# Side-chain edits in a minibinder against a bacterial FkbM domain methyltransferase

The binder covered a patch of a bacterial methyltransferase FkbM domain-containing protein where a helical surface lies beside an exposed strand edge, with charged residues around the rim. The structures here were computed, and each outcome reflects a prediction about the interface rather than a measured affinity.

Target sequence: MDIEGAELSALKGAAQTIATHAPKLAICMYHKKQDFITIPQFILSLNPKYKLYLRNRNPLAEDTILLAKL

Starting binder, 75 residues: PIRKEVIIDGILFIFDIDTRNEVIIAYIEDSDGEAMLVMGLADDEILFNPNFPISKSQRIKAEREIKLLGKKYLN

Structure prediction before any mutation:
């Protein structure tokens, strides 16, 4: 998911699907600095069993993707 | 980007400090070598990953470290 800084809003719109089906999530983490805190918190609030991983850790600002999966 | 590695109770914690975005991300590698998010700091807010298998002592020490790094490298 890479929607130019609207990632949290999109997750909120999909909250029931995420809470019910626990799909694998891939979310860009570089558009807003608070996204590094609020997006992981929101995902865990929907399903606390999610494991969170970071990929593409070359400069955190542009290449960091949060992966969430059970 | 600034990277600090700290051994806390026998486990290597990696703190990636992004001064441009004013965030710090702390992670360790799991058994498969994947970077597992442990905690993060942005705007004086700390995220903990409750599903991460670290002890209460490790969490307290890592929280102390991430706060010190924030004061040292972030505004």
């Amino acid at each position: 998911m890479d929607i130019e800084g609207a990632e949290l809003s999109a997750l909120k719109g999909a909250a029931q699907t995420i809470a019910t089906h626990a799909p694998k999530l891939a979310i860009c983490m570089y558009h807003k600095k608070q996204d590094f805190i609020t997006i992981p918190q929101f995902i865990l609030s929907l399903n606390p069993k999610y494991k969170l991983y970071l990929r593409n850790r070359n400069p955190l600002a542009e290449d960091t993707i949060l992966l969430a999966k059970l | 980007p600034i990277r600090k590695e700290v051994i806390i109770d026998g486990i290597l914690f990696i703190f990636d400090i992004d001064t441009r975005n004013e965030v710090i991300i702390a992670y360790i590698e799991d058994s498969d070598g994947e970077a597992m998010l442990v905690m993060g700091l942005a705007d004086d807010e700390i995220l903990f990953n409750p599903n991460f298998p670290i002890s209460k002592s490790q969490r307290i020490k890592a929280e102390r470290e991430i706060k010190l790094l924030g004061k040292k490298y972030l505004n």

Each variant was made from, and compared with, the best design so far, called the reference. All edits were to binder residues.

## 1. R20Y+N51W

Both positions lay in binder loops, where R20 grazed target E62 and N51 hydrogen-bonded to the backbone of target P48. Predicted affinity was essentially unchanged, so the start remained the reference. Y20 found no steady partner, while W51 lay against target K49 and K51. That packing may have offset the lost hydrogen bond.

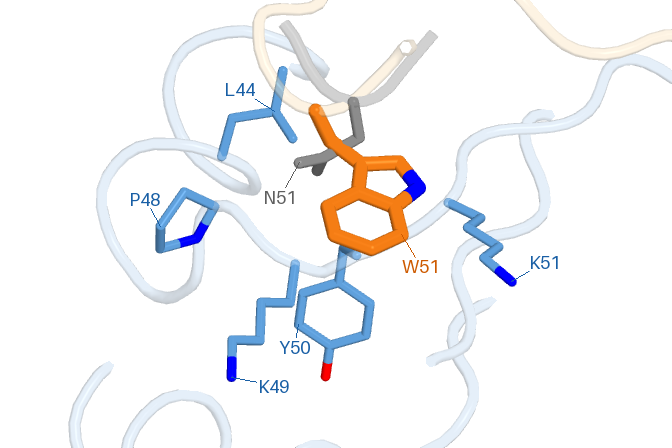
N51W beside target L44, P48, K49, Y50 and K51, with the old side chain gray, the new one orange and target residues blue. Only one of the repeated predictions is pictured each time, with dashes for its possible hydrogen bonds; the text counts only contacts that most of the models share.

## 2. I25W+E34Y

I25, on the binder's third strand, touched target F36. E34, on the fourth, rested on target Y53 and formed salt bridges with target R55 and K69. The pair left predicted affinity about level and was not kept.

The pose shifted. W25 reached target L54 as well as F36, Y34 kept only the Y53 contact, and binder E22 gained packing against target K33. Added nonpolar contact possibly compensated for the missing salt bridges.

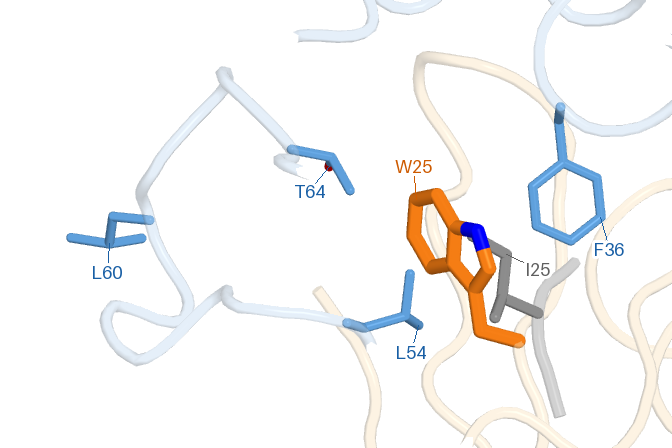
I25W with target F36, L54, L60 and T64.

## 3. M36Y+L37V

On the fourth strand, M36 leaned on target Y53. Its neighbor L37 contacted target P40, L52 and L54 and made a backbone hydrogen bond with L52. Predicted affinity decreased, and the reference stood.

This variant could not be placed reliably on the target, so there were no new contacts to interpret. Valine may have been too short for the hydrophobic patch, or tyrosine too bulky beside it, but neither edit was tested alone.

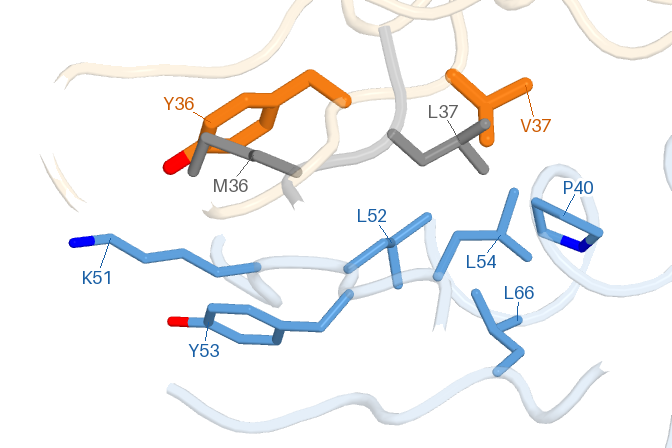
M36Y and L37V with target P40, K51, L52, Y53, L54 and L66.

## 4. G40A+L47F

G40, on the fourth strand, only brushed target I37, while L47, on the fifth, sat against I37, P40 and Q41 of the target helix. Predicted affinity increased greatly, making this variant the reference.

A40 now met target F36, and F47 kept the leucine's partners while extending to target L44 and L52. Binder D43 and E45 also gained packing against target K33 and I37, respectively. The larger ring probably filled the space between the target's helix and strand, while the alanine methyl covered more nonpolar surface. Their separate shares were not resolved here.

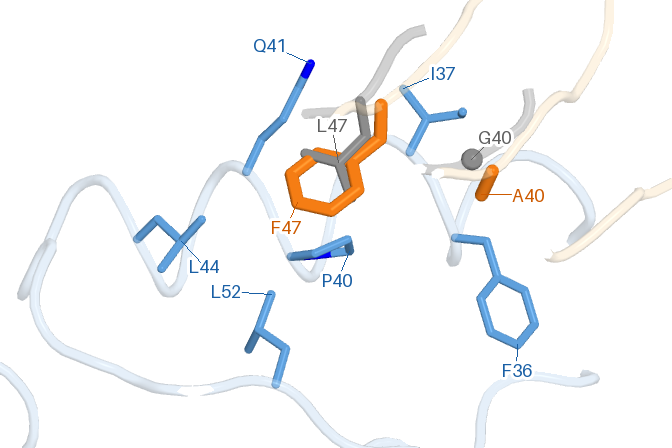
G40A and L47F with target F36, I37, P40, Q41, L44 and L52.

## 5. E45Y+P50F

E45, on the fifth strand, touched target I37, and loop residue P50 touched target L44. There was no appreciable change in predicted affinity, and both edits were dropped. Y45 stayed on I37, F50 made no lasting contact, and binder L37 regained contact with target P40. Neither ring found a new partner, which may be why the extra bulk added nothing.

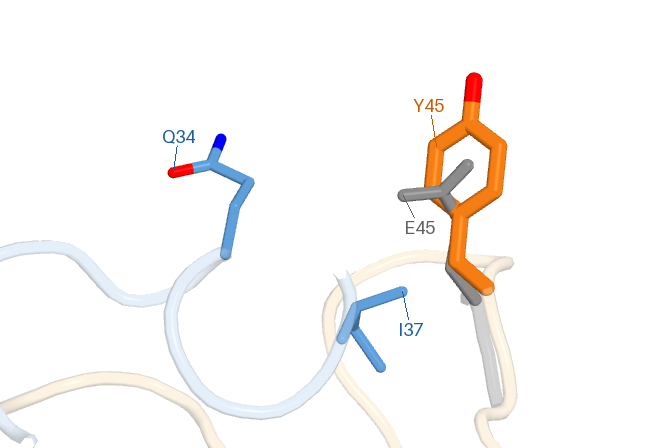
E45Y near target Q34 and I37.

## 6. M36Q

This edit put a polar side chain of similar length in place of the methionine resting on target Y53. Predicted affinity held steady, as did the reference. Q36 packed against the same tyrosine, suggesting that the contact did not require a strongly hydrophobic residue.

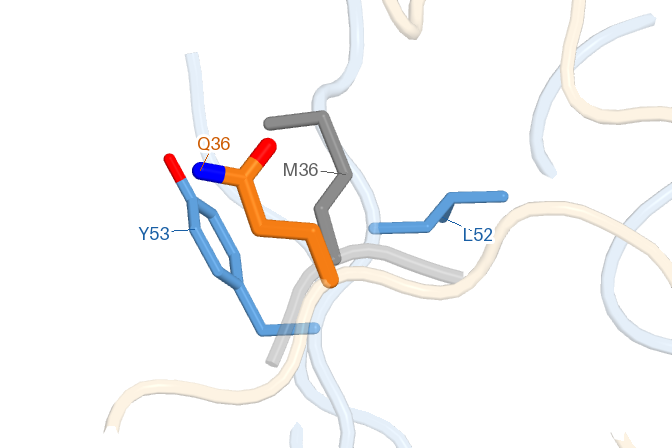
M36Q beside target L52 and Y53.

## 7. M36V+L69Y

M36 contacted target Y53, whereas L69, in the binder's helix, had no consistent contact with the target. An increase in predicted affinity followed, and both edits entered the reference.

V36 still touched Y53, Y69 remained without a target partner, and binder E45 lost its packing against target I37. These contacts did not explain the gain. Valine's preference for strands might have steadied the binder's edge, but the helix edit could equally have contributed.

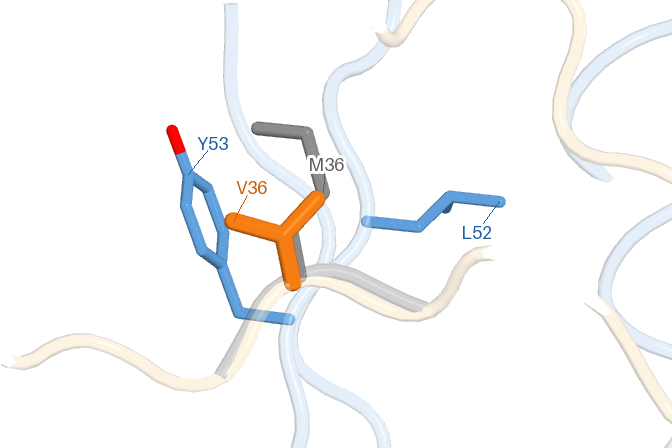
M36V beside target L52 and Y53.

## 8. D43E

Loop residue D43 packed and formed a salt bridge with target K33, and hydrogen-bonded to target Q34. Lengthening it made little difference to predicted affinity, so aspartate stayed.

E43 preserved the K33 interactions but lost the hydrogen bond, while binder A42 met target Q34 and binder E45 returned to target I37. Keeping the negative charge may have mattered more than its exact reach.

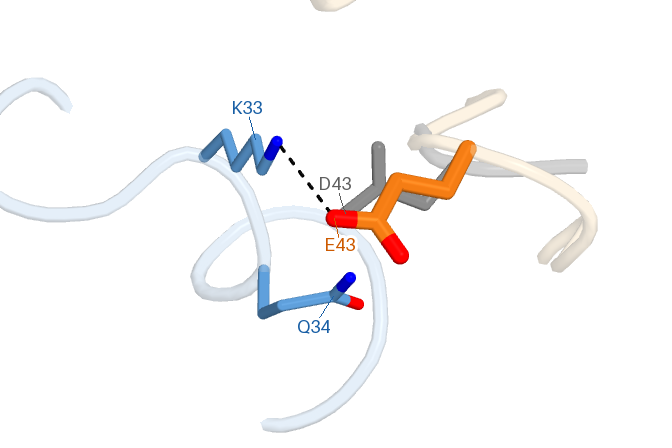
D43E with target K33 and Q34.

## 9. F52V

Binder F52 sat in a loop and made no persistent contact with the target. Predicted affinity increased, and the variant became the reference.

V52 had no steady target partner either, but binder N49 gained contact with target L52, and binder A35 lost contact with target R57. Because the edit came alone, the gain belonged to it. The effect was presumably indirect, perhaps a resettling of the loop around the smaller side chain.

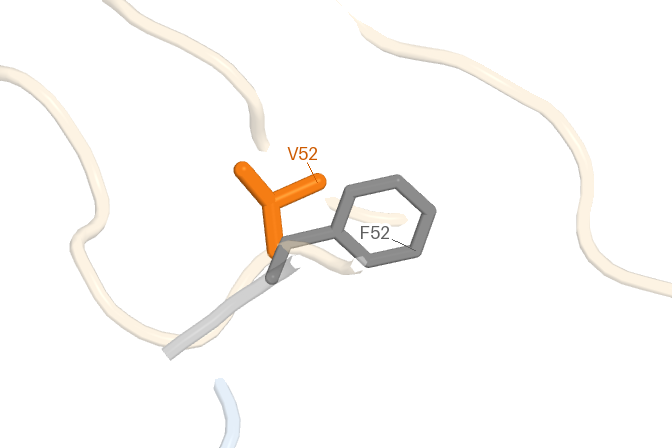
F52V, with no target residue close enough to be drawn.

## 10. F47T

The ring of F47 spanned target I37, P40, Q41, L44 and L52. Replacing it with threonine caused a large decrease in predicted affinity, and phenylalanine was retained.

T47 still touched target I37 and Q41, and added hydrogen bonds to Q41 and the I37 backbone. However, it no longer reached P40, L44 or L52. The new polar bonds apparently could not repay the loss of buried hydrophobic surface, consistent with the earlier gain when phenylalanine replaced leucine.

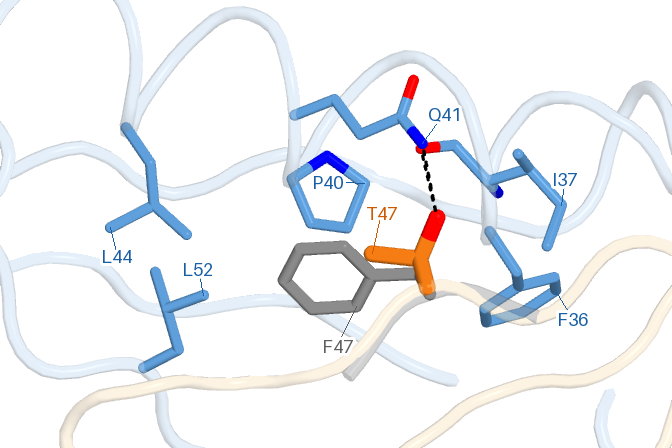
F47T with target F36, I37, P40, Q41, L44 and L52.

## 11. E34D+N51W

In the reference, E34 lay on target Y53 and paired with target R55, while N51 hydrogen-bonded to the backbone of target P48 and Y50. Predicted affinity decreased sharply, and the pair was discarded.

D34 kept the Y53 contact without the salt bridge. W51 packed against P48 and bonded to its backbone, but lost the bond to Y50. Weakening both polar attachments at once may have been costly. Neither can be blamed alone, since variant 1 tolerated N51W and variant 2 tolerated losing the salt bridge, each with a different companion edit on an earlier reference.

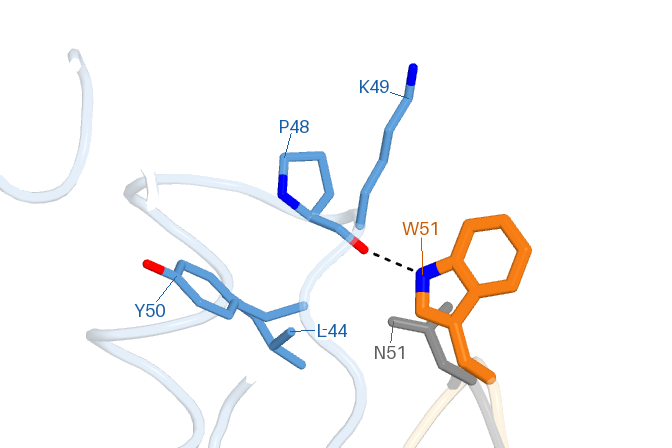
N51W with target L44, P48, K49 and Y50.

## 12. N21H+L37M

Loop residue N21 had only glancing contact with target K33 and E62. L37 packed against target L52 and L54 and paired with the L52 backbone. Predicted affinity stayed about the same, leaving the reference in place. H21 skimmed target Y30 and K33, and M37 reproduced the leucine's contacts, probably because a flexible nonpolar chain could fill the same space.

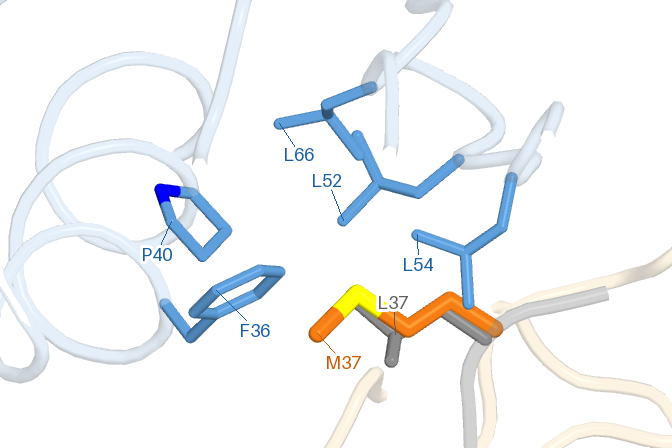
L37M with target F36, P40, L52, L54 and L66.

## 13. V36N+P50I

V36 rested on target Y53, and P50 on target L44. These edits scarcely moved predicted affinity and were not carried forward.

N36 maintained the Y53 contact, I50 only grazed target L44 and P48, and binder E45 gained a hydrogen bond to target Q34. Both positions seemed permissive. Asparagine is a poor strand former, so its acceptance also weakened the idea that strand preference explained variant 7.

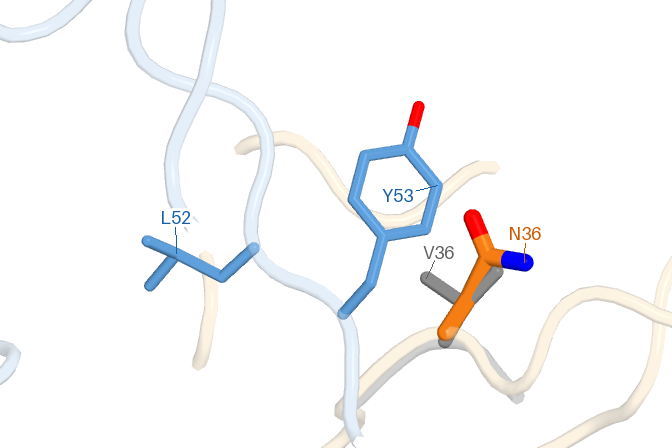
V36N beside target L52 and Y53.

## 14. L37M

Here the leucine lying against target L52 and L54 was changed on its own. Predicted affinity was comparable to that of the reference, which kept L37. M37 held the same packing and the backbone hydrogen bond to L52. Methionine therefore looked like an equivalent substitute, and it was unlikely that opposing effects had cancelled in variant 12.

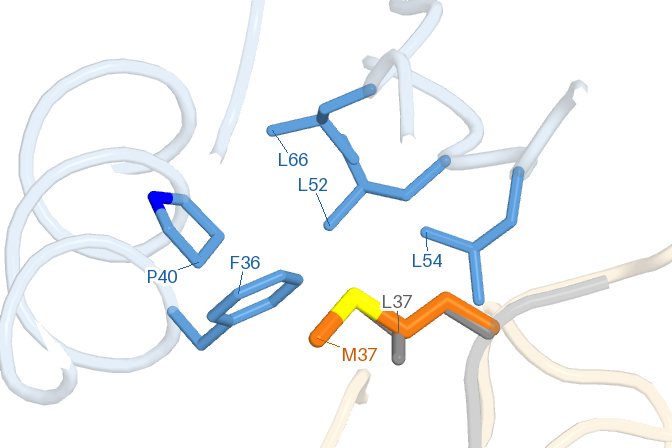
L37M among target F36, P40, L52, L54 and L66.

## 15. I25V

I25 touched target F36 from the third strand, and valine shortened it by a carbon. No clear shift in predicted affinity resulted, so isoleucine remained. V25 still reached F36. Together with the tryptophan in variant 2, this suggested room for nonpolar side chains of quite different sizes.

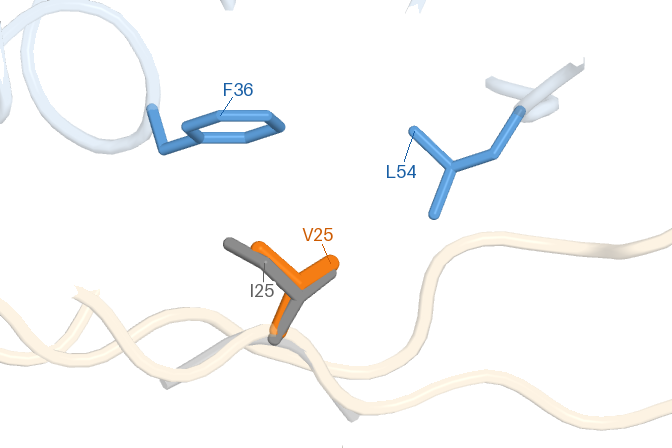
I25V with target F36 and L54.

## 16. P1M

P1, at the binder's amino terminus, had no regular target partner. Predicted affinity was effectively unaltered, and the edit was left out. M1 did reach target P59, but a contact from a potentially mobile chain end may have been worth little.

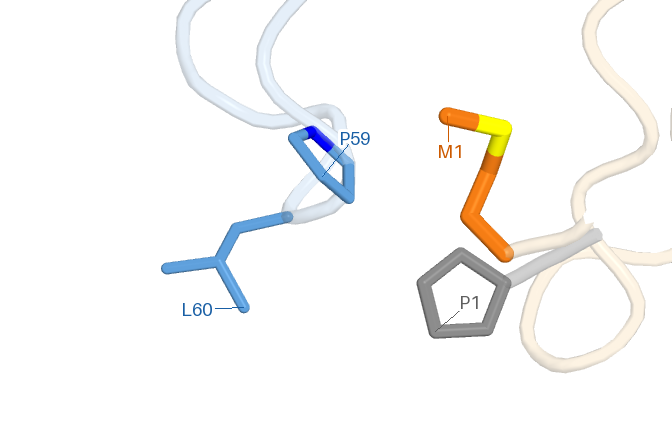
P1M near target P59 and L60.

## The best design and what the predictions favor

Variant 9 was the best overall, carrying M36V+G40A+L47F+F52V+L69Y. Its predicted affinity was far higher than that of the start, and its interface was modelled with confidence.

Final sequence: PIRKEVIIDGILFIFDIDTRNEVIIAYIEDSDGEAVLVMALADDEIFFNPNVPISKSQRIKAEREIKLYGKKYLN

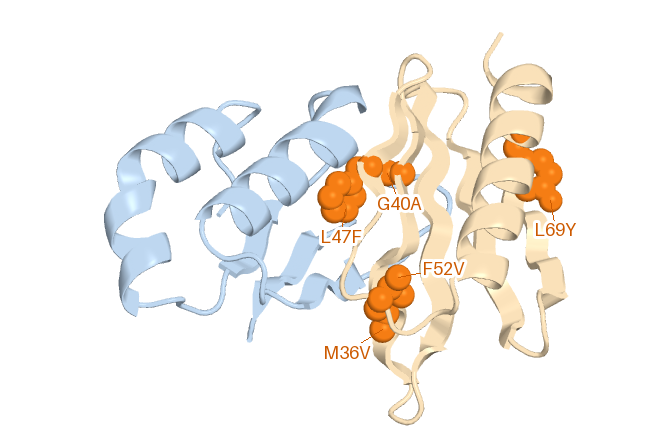
The final complex, with the target pale blue, the binder pale orange and side chains that differ from the start as orange spheres.

The predictions favor a binder that pairs with the target's strand edge and fills the hydrophobic surface beside it. Binder A35 and L37 supply backbone hydrogen bonds to target L54 and L52, with leucine or methionine suiting position 37. The clearest preference is for phenylalanine at binder position 47, bridging the target's helix and strand. Nonpolar residues at binder positions 23, 25 and 40 cover target F36.

Around that core, the favored design places E22 and D43 against target K33, E34 against target R55, R20 against target E62, and N51 against the backbone of target P48 and Y50. Binder positions 36 and 50 accept varied side chains, and position 52 favors valine over phenylalanine despite lacking direct contact. The predictions argue against a small polar residue at position 47 and against the combinations M36Y+L37V and E34D+N51W, and they give little reward for extra bulk at the rim.